User: What is the target, and where does the binder sit?

Expert: It is a MerR family DNA-binding transcriptional regulator from Bacillales, possibly a single domain. The site is a largely hydrophobic surface of helices and loops, with some charged residues.

User: The target sequence is: MSIVFTPSQVAHELHVSTTTLRRYEGLGLIPDVPRTPSNRRCYGLVHVQAFKAVRALLKGFEIPVAYEAMRKMKHGETEAAFWLLNRQLYQLQTEKQRMEDIMGMIRTADFTNSRA

The starting 70-residue minibinder is: MSEKERRIAEIISELQESSEGLQETLAKLEAELASGEPSPEREKRIRSWMSWVKFLLAFISTRLDFYRSL

The two are predicted to dock like this:
Amino acid sequence: MSIVFTPSQVAHELHVSTTTLRRYEGLGLIPDVPRTPSNRRCYGLVHVQAFKAVRALLKGFEIPVAYEAMRKMKHGETEAAFWLLNRQLYQLQTEKQRMEDIMGMIRTADFTNSRA
Amino acid sequence: MSEKERRIAEIISELQESSEGLQETLAKLEAELASGEPSPEREKRIRSWMSWVKFLLAFISTRLDFYRSL
């Protein structure tokens, strides 16, 4: 059984405007949305779940990289999208290590100054 | 609990819930494919949607690994 939602139903369920839904679609942030013969959007469960996931992902860092990876998916460049995810993970791990190194130097300096 | 720690915990919780919803969606798409009922055009669309879902699941997994390492 296939469940189909109107834009208004999805907007209500997700507590967003229909304008927000259209923006996500236009930016390529969700999977392809089919149309009825009367040209109305047919949202399915996949689109509702994709919207929720993207919203949660965008609360984090590096929104421009997320948009780029999702645009790659929209254009069928699946391998490139996964490559961008891997590169982003490496960059985040590198940035984390740099912050930990800096915090270590500050902590050592603070300990030394406390003894003085 | 700091404000940053609270925000990170909230993000982790939302990502976990989204992963569960996407996994259920993937299972339903796989079941529809296995039924043999979809037209060739619908099958192509389902496979495209499954690629999207798998990508989002990978994305969530990457983010969870990062946030849990903090």
């Amino acid at each position: 059984m296939s469940i189909v939602f109107t834009p208004s139903q999805v907007a209500h369920e997700l507590h967003v405007s229909t304008t927000t839904l259209r923006r996500y679609e236009g930016l390529g942030l969700i999977p392809d949305v089919p149309r009825t013969p009367s040209n109305r959007r047919c949202y399915g469960l996949v689109h509702v779940q994709a919207f929720k996931a993207v919203r949660a992902l965008l609360k984090g860092f590096e929104i421009p990289v997320a948009y780029e990876a999702m645009r790659k998916m929209k254009h069928g460049e699946t391998e490139a999208a996964f490559w961008l995810l891997n590169r982003q993970l490496y960059q985040l791990q590198t940035e984390k290590q740099r912050m930990e190194d800096i915090m270590g130097m500050i902590r050592t300096a603070d300990f030394t100054n406390s003894r003085a | 609990m700091s404000e940053k720690e609270r925000r990170i915990a909230e993000i982790i919780s939302e990502l976990q819930e989204s992963s569960e919803g996407l996994q259920e969606t993937l299972a339903k798409l796989e079941a529809e494919l296995a039924s043999g009922e979809p037209s060739p055009e619908r099958e192509k669309r389902i496979r495209s949607w499954m690629s999207w879902v798998k990508f989002l699941l990978a994305f969530i997994s990457t983010r969870l690994d990062f946030y849990r390492s903090l």

How do they meet?

Expert: The binder's first helix runs along the target from Leu45 to Lys59. Its second reaches from the target's Asp32 loop across Leu57, Met70 and Leu85. The structures, and every verdict on whether a mutation helps, hurts or leaves binding alone, are computed rather than measured.

User: What do Glu14→Lys and Arg63→Trp do to the binder?

Expert: They are predicted to impair binding greatly. In the first helix, Glu14 forms a salt bridge with target Lys59, whereas Lys14 only grazes target Ala56. In the second, position 63 trades target Leu57 for Phe61, Gln88 and Leu92. Like charges may repel enough to outweigh that packing.

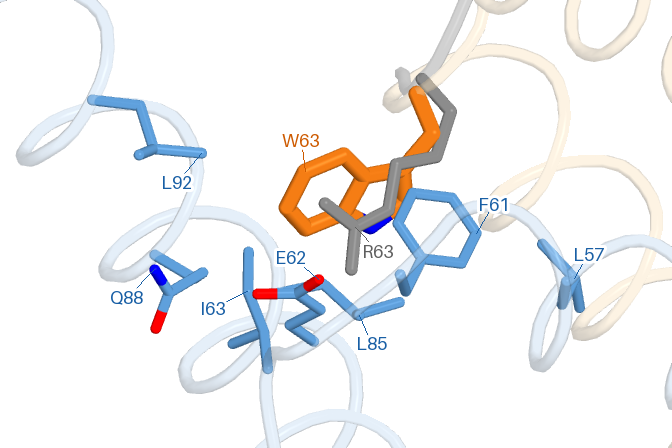
Arg63→Trp near target Leu57, Phe61, Gln88 and Leu92, with the old side chain gray, the new one orange and target residues blue. The close-ups each come from a single predicted structure, whose polar contacts are dashed; a bond that most other predictions lack is treated as absent in the text.

User: And Lys28→Val with Phe55→Glu?

Expert: The modelled interaction gets much weaker. Position 28 loses target Leu45, and the binder shifts. Phe55 lies against target Met70, Met73, Ala81 and Leu85, but Glu55 merely brushes Thr78 and Phe82. That greasy patch probably disfavors a charge.

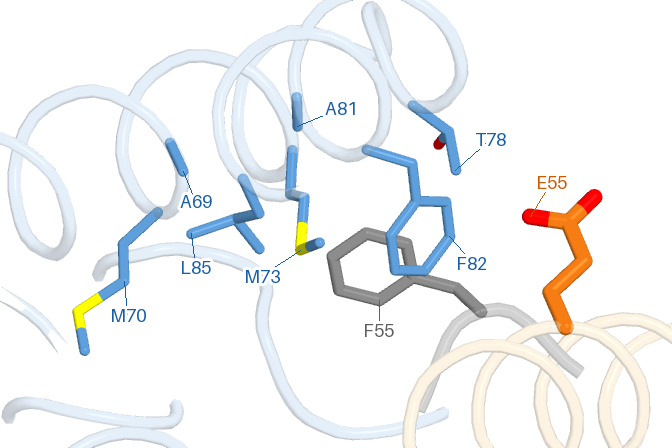
Phe55→Glu with target Met70, Met73, Phe82 and Leu85.

User: What about Thr25→Val and Phe59→Val?

Expert: Predicted binding is essentially unchanged, so the starting design remains the current lead. Val25 keeps target Val46 and adds Met1, Leu45 and Gln49. Val59 retains target Leu57 and Leu85 while exchanging Met70 for Phe82, suggesting that a ring is dispensable here.

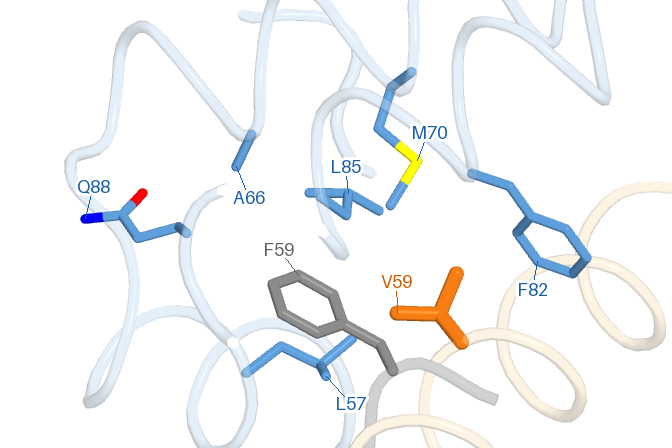
Phe59→Val with target Leu57, Met70, Phe82 and Leu85.

User: How do Glu14→Ile and Arg42→Glu fare?

Expert: Their predicted effect is strongly negative. Ile14 touches target Ala56 but cannot form the bridge to Lys59, and position 42 loses a faint contact with target Ser2. The binder moves, and its Arg45 no longer pairs with target Asp32. Losing these charge pairs plausibly explains the drop.

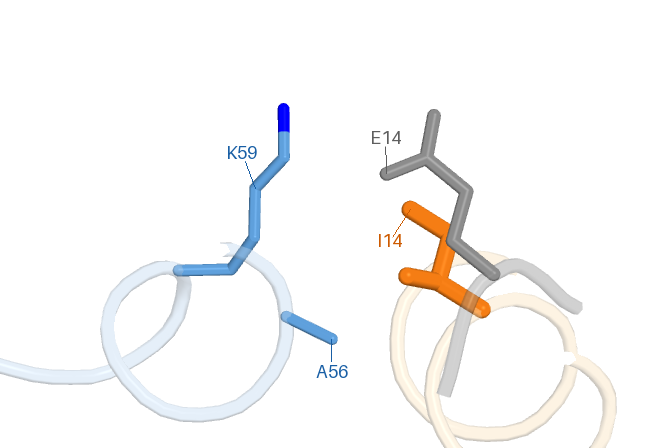
Glu14→Ile beside target Ala56 and Lys59.

User: What happens with Trp52→Gln and Asp65→Glu?

Expert: They are predicted to stabilize the complex, and this variant becomes the current lead. Trp52 covers target Leu29, Ile30, Pro31, Met70 and Met73, of which Gln52 keeps only Pro31. Neither residue at 65 makes a lasting contact. Removing bulk may let the binder settle differently: in the new pose, its Glu14 also reaches target Arg55 and Ala56, and its Phe55 meets target Leu29.

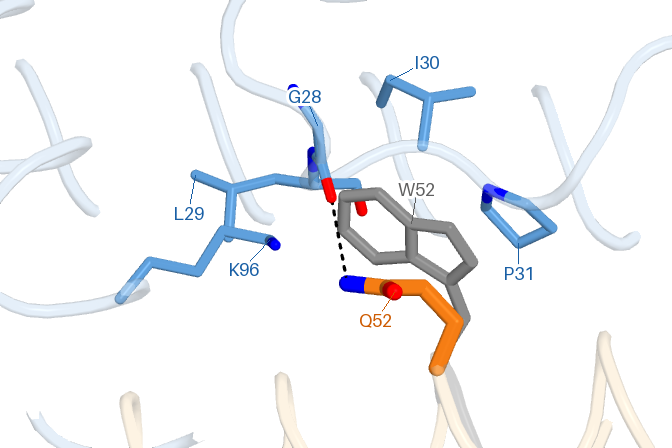
Trp52→Gln near target Gly28, Leu29, Ile30 and Pro31, with the old binder overlaid on the new pose.

User: And Glu14→Gly with Phe59→Met?

Expert: The modelled interaction is far weaker than the current lead's, with no reliable placement of the binder. Glycine removes the bridges to target Arg55 and Lys59 and may loosen the helix. Phe59 rests on target Leu57, Leu92 and Glu95 in the lead, but methionine's own effect is unclear.

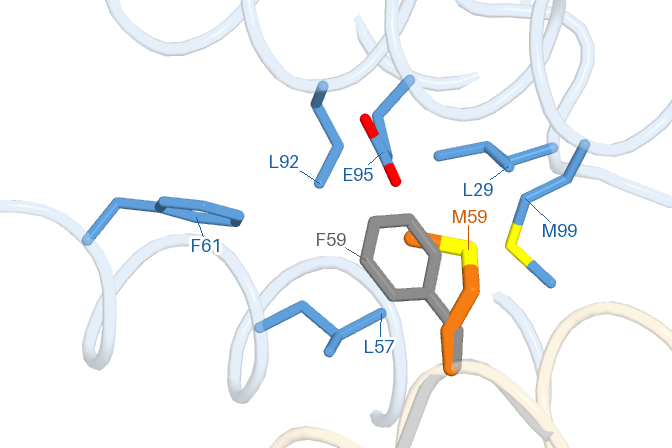
Phe59→Met, overlaid on the earlier pose, near target Leu57, Leu92 and Glu95.

User: What of Arg45→His and Arg63→Phe?

Expert: This pair is predicted to impair binding. His45 keeps target Pro34 but loses the Asp32 salt bridge, as expected of a mostly uncharged side chain. Phe63 keeps target Leu57 and swaps Phe61 for Leu85. The binder shifts, and new hydrogen bonds to target Ser2 and Asp32 apparently fail to compensate.

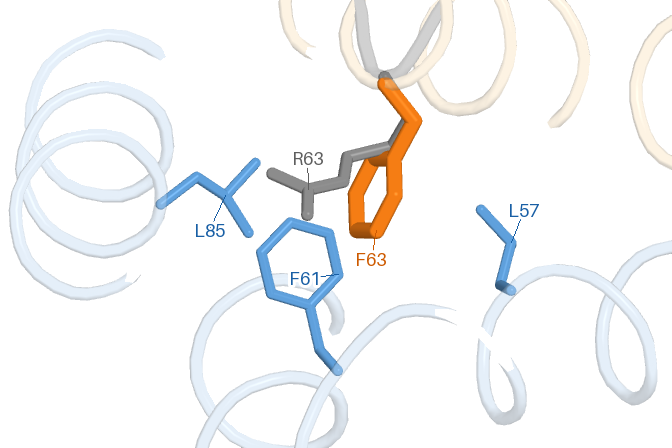
Arg63→Phe near target Leu57, Phe61 and Leu85, with the old binder overlaid on the new pose.

User: How about Arg7→Ile with Leu22→Asn?

Expert: They are predicted to destabilize the complex severely. In the lead, Arg7 touches target Ile63 and Leu22 touches target Gln49; the variant has no trustworthy pose. Asparagine is polar and a poor helix former, so it may undermine the first helix's packing.

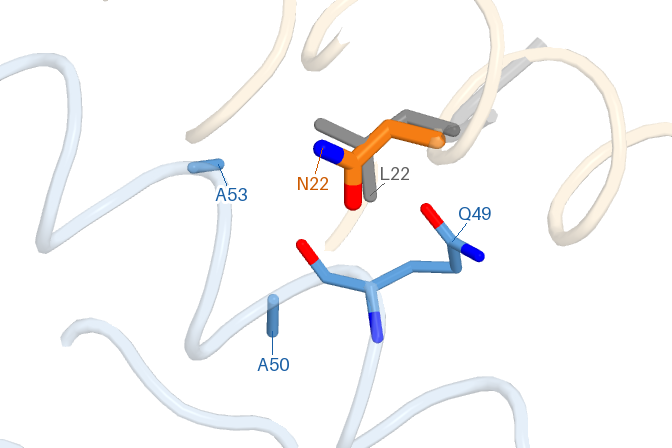
Leu22→Asn, overlaid on the earlier pose, near target Gln49, Ala50 and Ala53.

User: And Arg7→Tyr with Glu14→Leu?

Expert: The predicted effect is sharply negative. Position 7 moves from target Ile63 to Lys96. Leu14 still touches target Lys59 but cannot form salt bridges with it or Arg55, suggesting that packing alone cannot replace the charge.

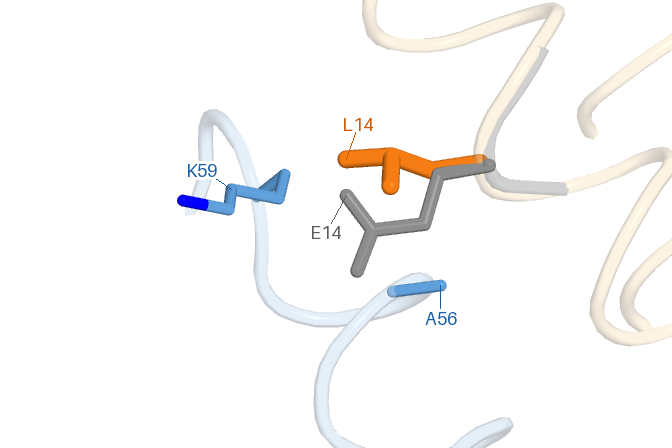
Glu14→Leu beside target Ala56 and Lys59, with the old binder overlaid on the new pose.

User: What do Glu14→Gln and Leu15→Asn do?

Expert: The modelled interaction weakens greatly, leaving the pose uncertain. Glutamine has roughly glutamate's shape without its charge, while asparagine puts a polar group where Leu15 meets target Ala56 and Leu57. Either could be responsible.

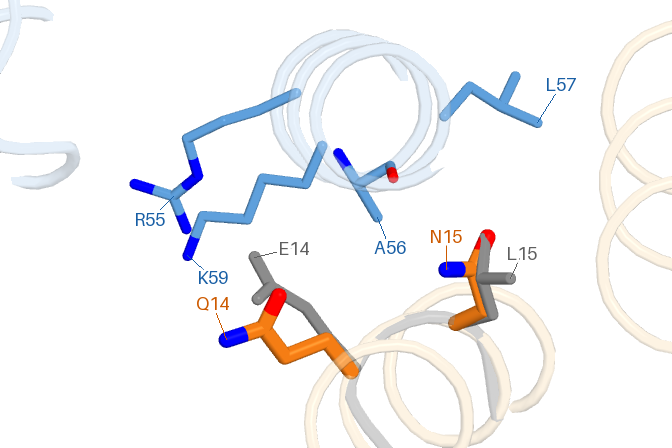
Glu14→Gln and Leu15→Asn, overlaid on the earlier pose, near target Arg55, Ala56, Leu57 and Lys59.

User: What about Gly21→Thr and Leu29→Val in the binder?

Expert: They are predicted to impair binding heavily, and no dependable pose emerges. In the lead, Gly21 skims target Gln49 and binder Leu29 touches target Met1. These sparse contacts don't explain the loss, though beta-branched replacements may strain the helix.

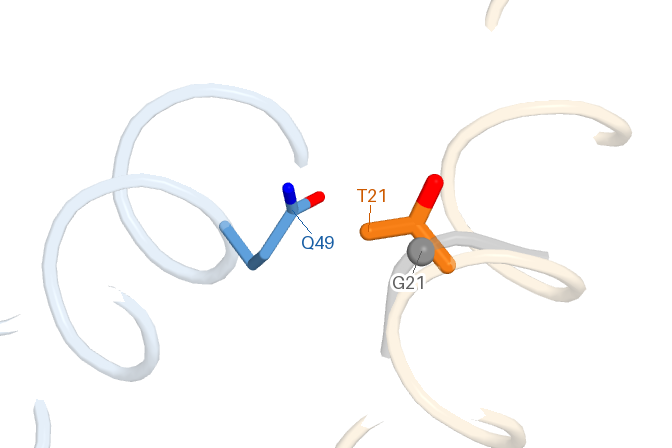
Gly21→Thr, overlaid on the earlier pose, beside target Gln49.

User: And Ala58→Leu with Phe66→Lys?

Expert: The modelled interaction gets stronger, making this the current lead. Neither old residue has a steady target contact in the previous lead. With the binder repositioned, Leu58 reaches target Phe82, Leu85 and Asn86, and Lys66 lies against target Ile63 and Leu92. Leucine's added reach and lysine's long hydrocarbon stem may both help.

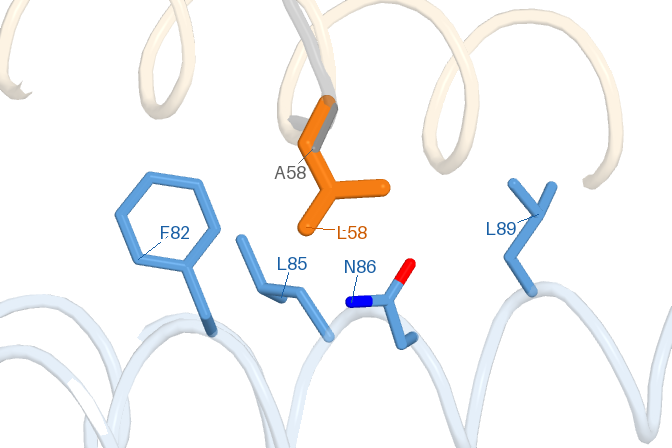
Ala58→Leu near target Phe82, Leu85, Asn86 and Leu89, with the old binder overlaid on the new pose.

User: How do Ser18→Ala and Trp49→Phe fare?

Expert: A large destabilization is predicted, with no convincing pose. In the lead, Ser18 touches target Ala53, while Trp49 nestles among target Pro31, Asp32, Pro34, Val46 and His47 and hydrogen bonds to the Asp32 backbone. Phenylalanine is smaller and cannot donate that bond, a likely contributor.

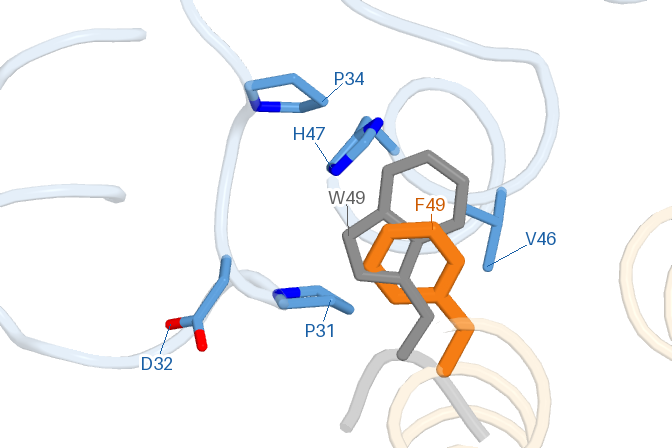
Trp49→Phe with target Pro31, Asp32, Pro34, Val46 and His47.

User: What happens with Leu15→Ile and Lys66→Arg?

Expert: The predicted effect is strongly negative, although both mutations are conservative. Ile15 keeps target Ala56 but trades Leu57 for Phe61; Arg66 keeps target Leu92 but loses Ile63. Binder Arg45 also loses its bridge to target Asp32, so small shape changes may spread across the interface.

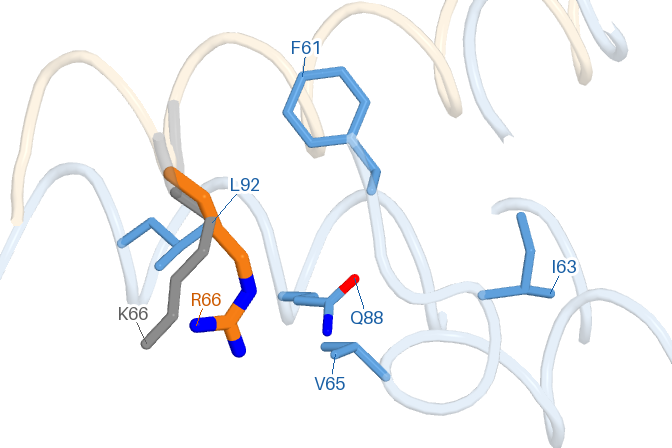
Lys66→Arg with target Phe61, Ile63 and Leu92.

User: And Phe59→Leu with Arg63→Ala?

Expert: The predicted effect is about neutral, and the current lead stays. Leu59 keeps target Leu57, Met70 and Leu85, exchanging Ala66 for Leu29 and Phe61. Ala63 touches target Phe61 but gives up arginine's bridge to Glu62 and hydrogen bonds to the Leu57 and Phe61 backbones. New contacts, including a hydrogen bond from binder Tyr67 to target Gly60, may offset this.

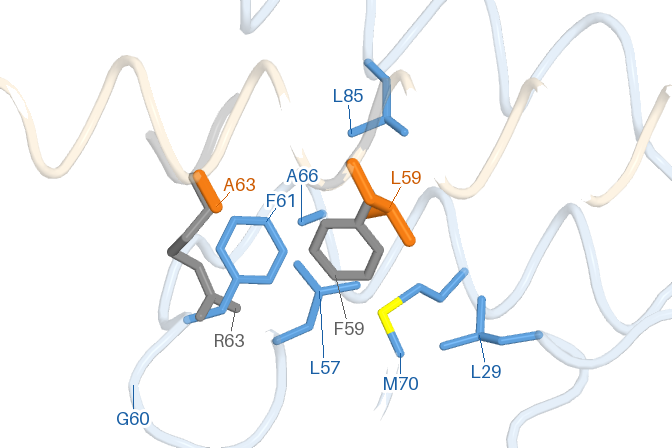
Phe59→Leu and Arg63→Ala with target Leu57, Gly60, Phe61, Met70 and Leu85.

User: What about Phe59→Leu with Thr62→Val?

Expert: This variant is predicted to improve binding and becomes the current lead. Leu59 preserves the contacts with target Leu57, Ala66, Met70 and Leu85. Position 62 leaves target Gln88 for Ile63, Leu85 and Leu89, nonpolar neighbors that should suit a methyl in place of a hydroxyl. That suggests Val62 helps, though neither mutation appears alone.

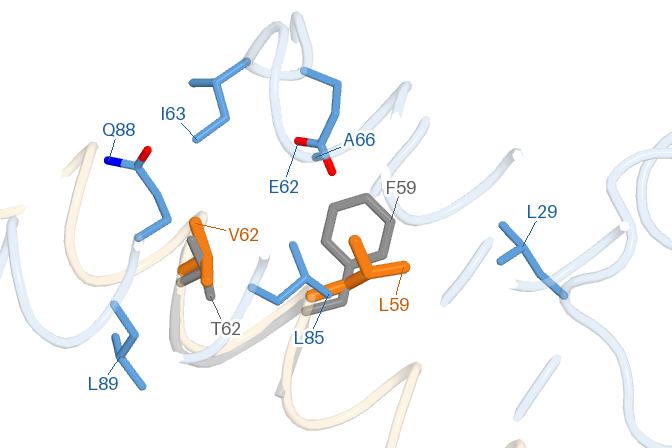
Phe59→Leu and Thr62→Val with target Ile63, Ala66, Leu85, Gln88 and Leu89.

User: Which design is best overall?

Expert: That variant, which is predicted to bind far better than the start. It carries Trp52→Gln, Ala58→Leu, Phe59→Leu, Thr62→Val, Asp65→Glu and Phe66→Lys.

Its sequence is: MSEKERRIAEIISELQESSEGLQETLAKLEAELASGEPSPEREKRIRSWMSQVKFLLLLISVRLEKYRSL

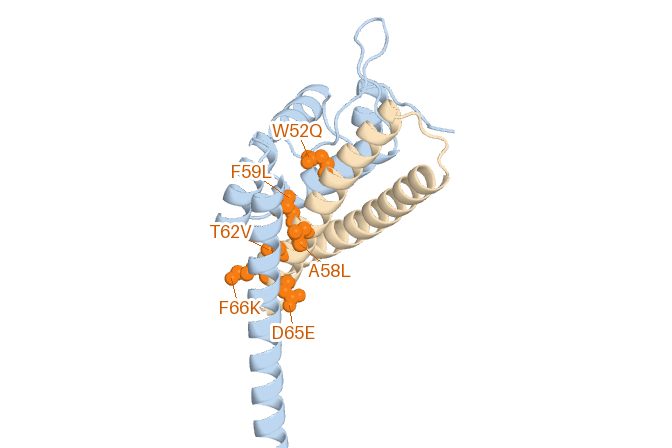
The final complex, with the target pale blue, the binder pale orange and side chains that differ from the start as orange spheres.

User: So what does this target want from a binder?

Expert: The mutations come in pairs, so individual roles are inferred. On the first helix, the predictions favor glutamate at 14, facing target Arg55 and Lys59, with leucines at 15 and 22. On the second, they favor Arg45 and Trp49 at the target's Asp32 loop, and the smaller glutamine over tryptophan at 52. Hydrophobic Phe55, Leu58, Leu59 and Val62 cover the patch around target Leu85, with some latitude in size at 59, while Lys66 lies against target Ile63 and Leu92.

The predictions disfavor removing the negative charge at 14, adding one at 55, placing asparagine at 15 or 22, and losing the hydrogen bond donor at 49. Even conservative swaps deserve caution, because they can alter modelled contacts far from the mutation.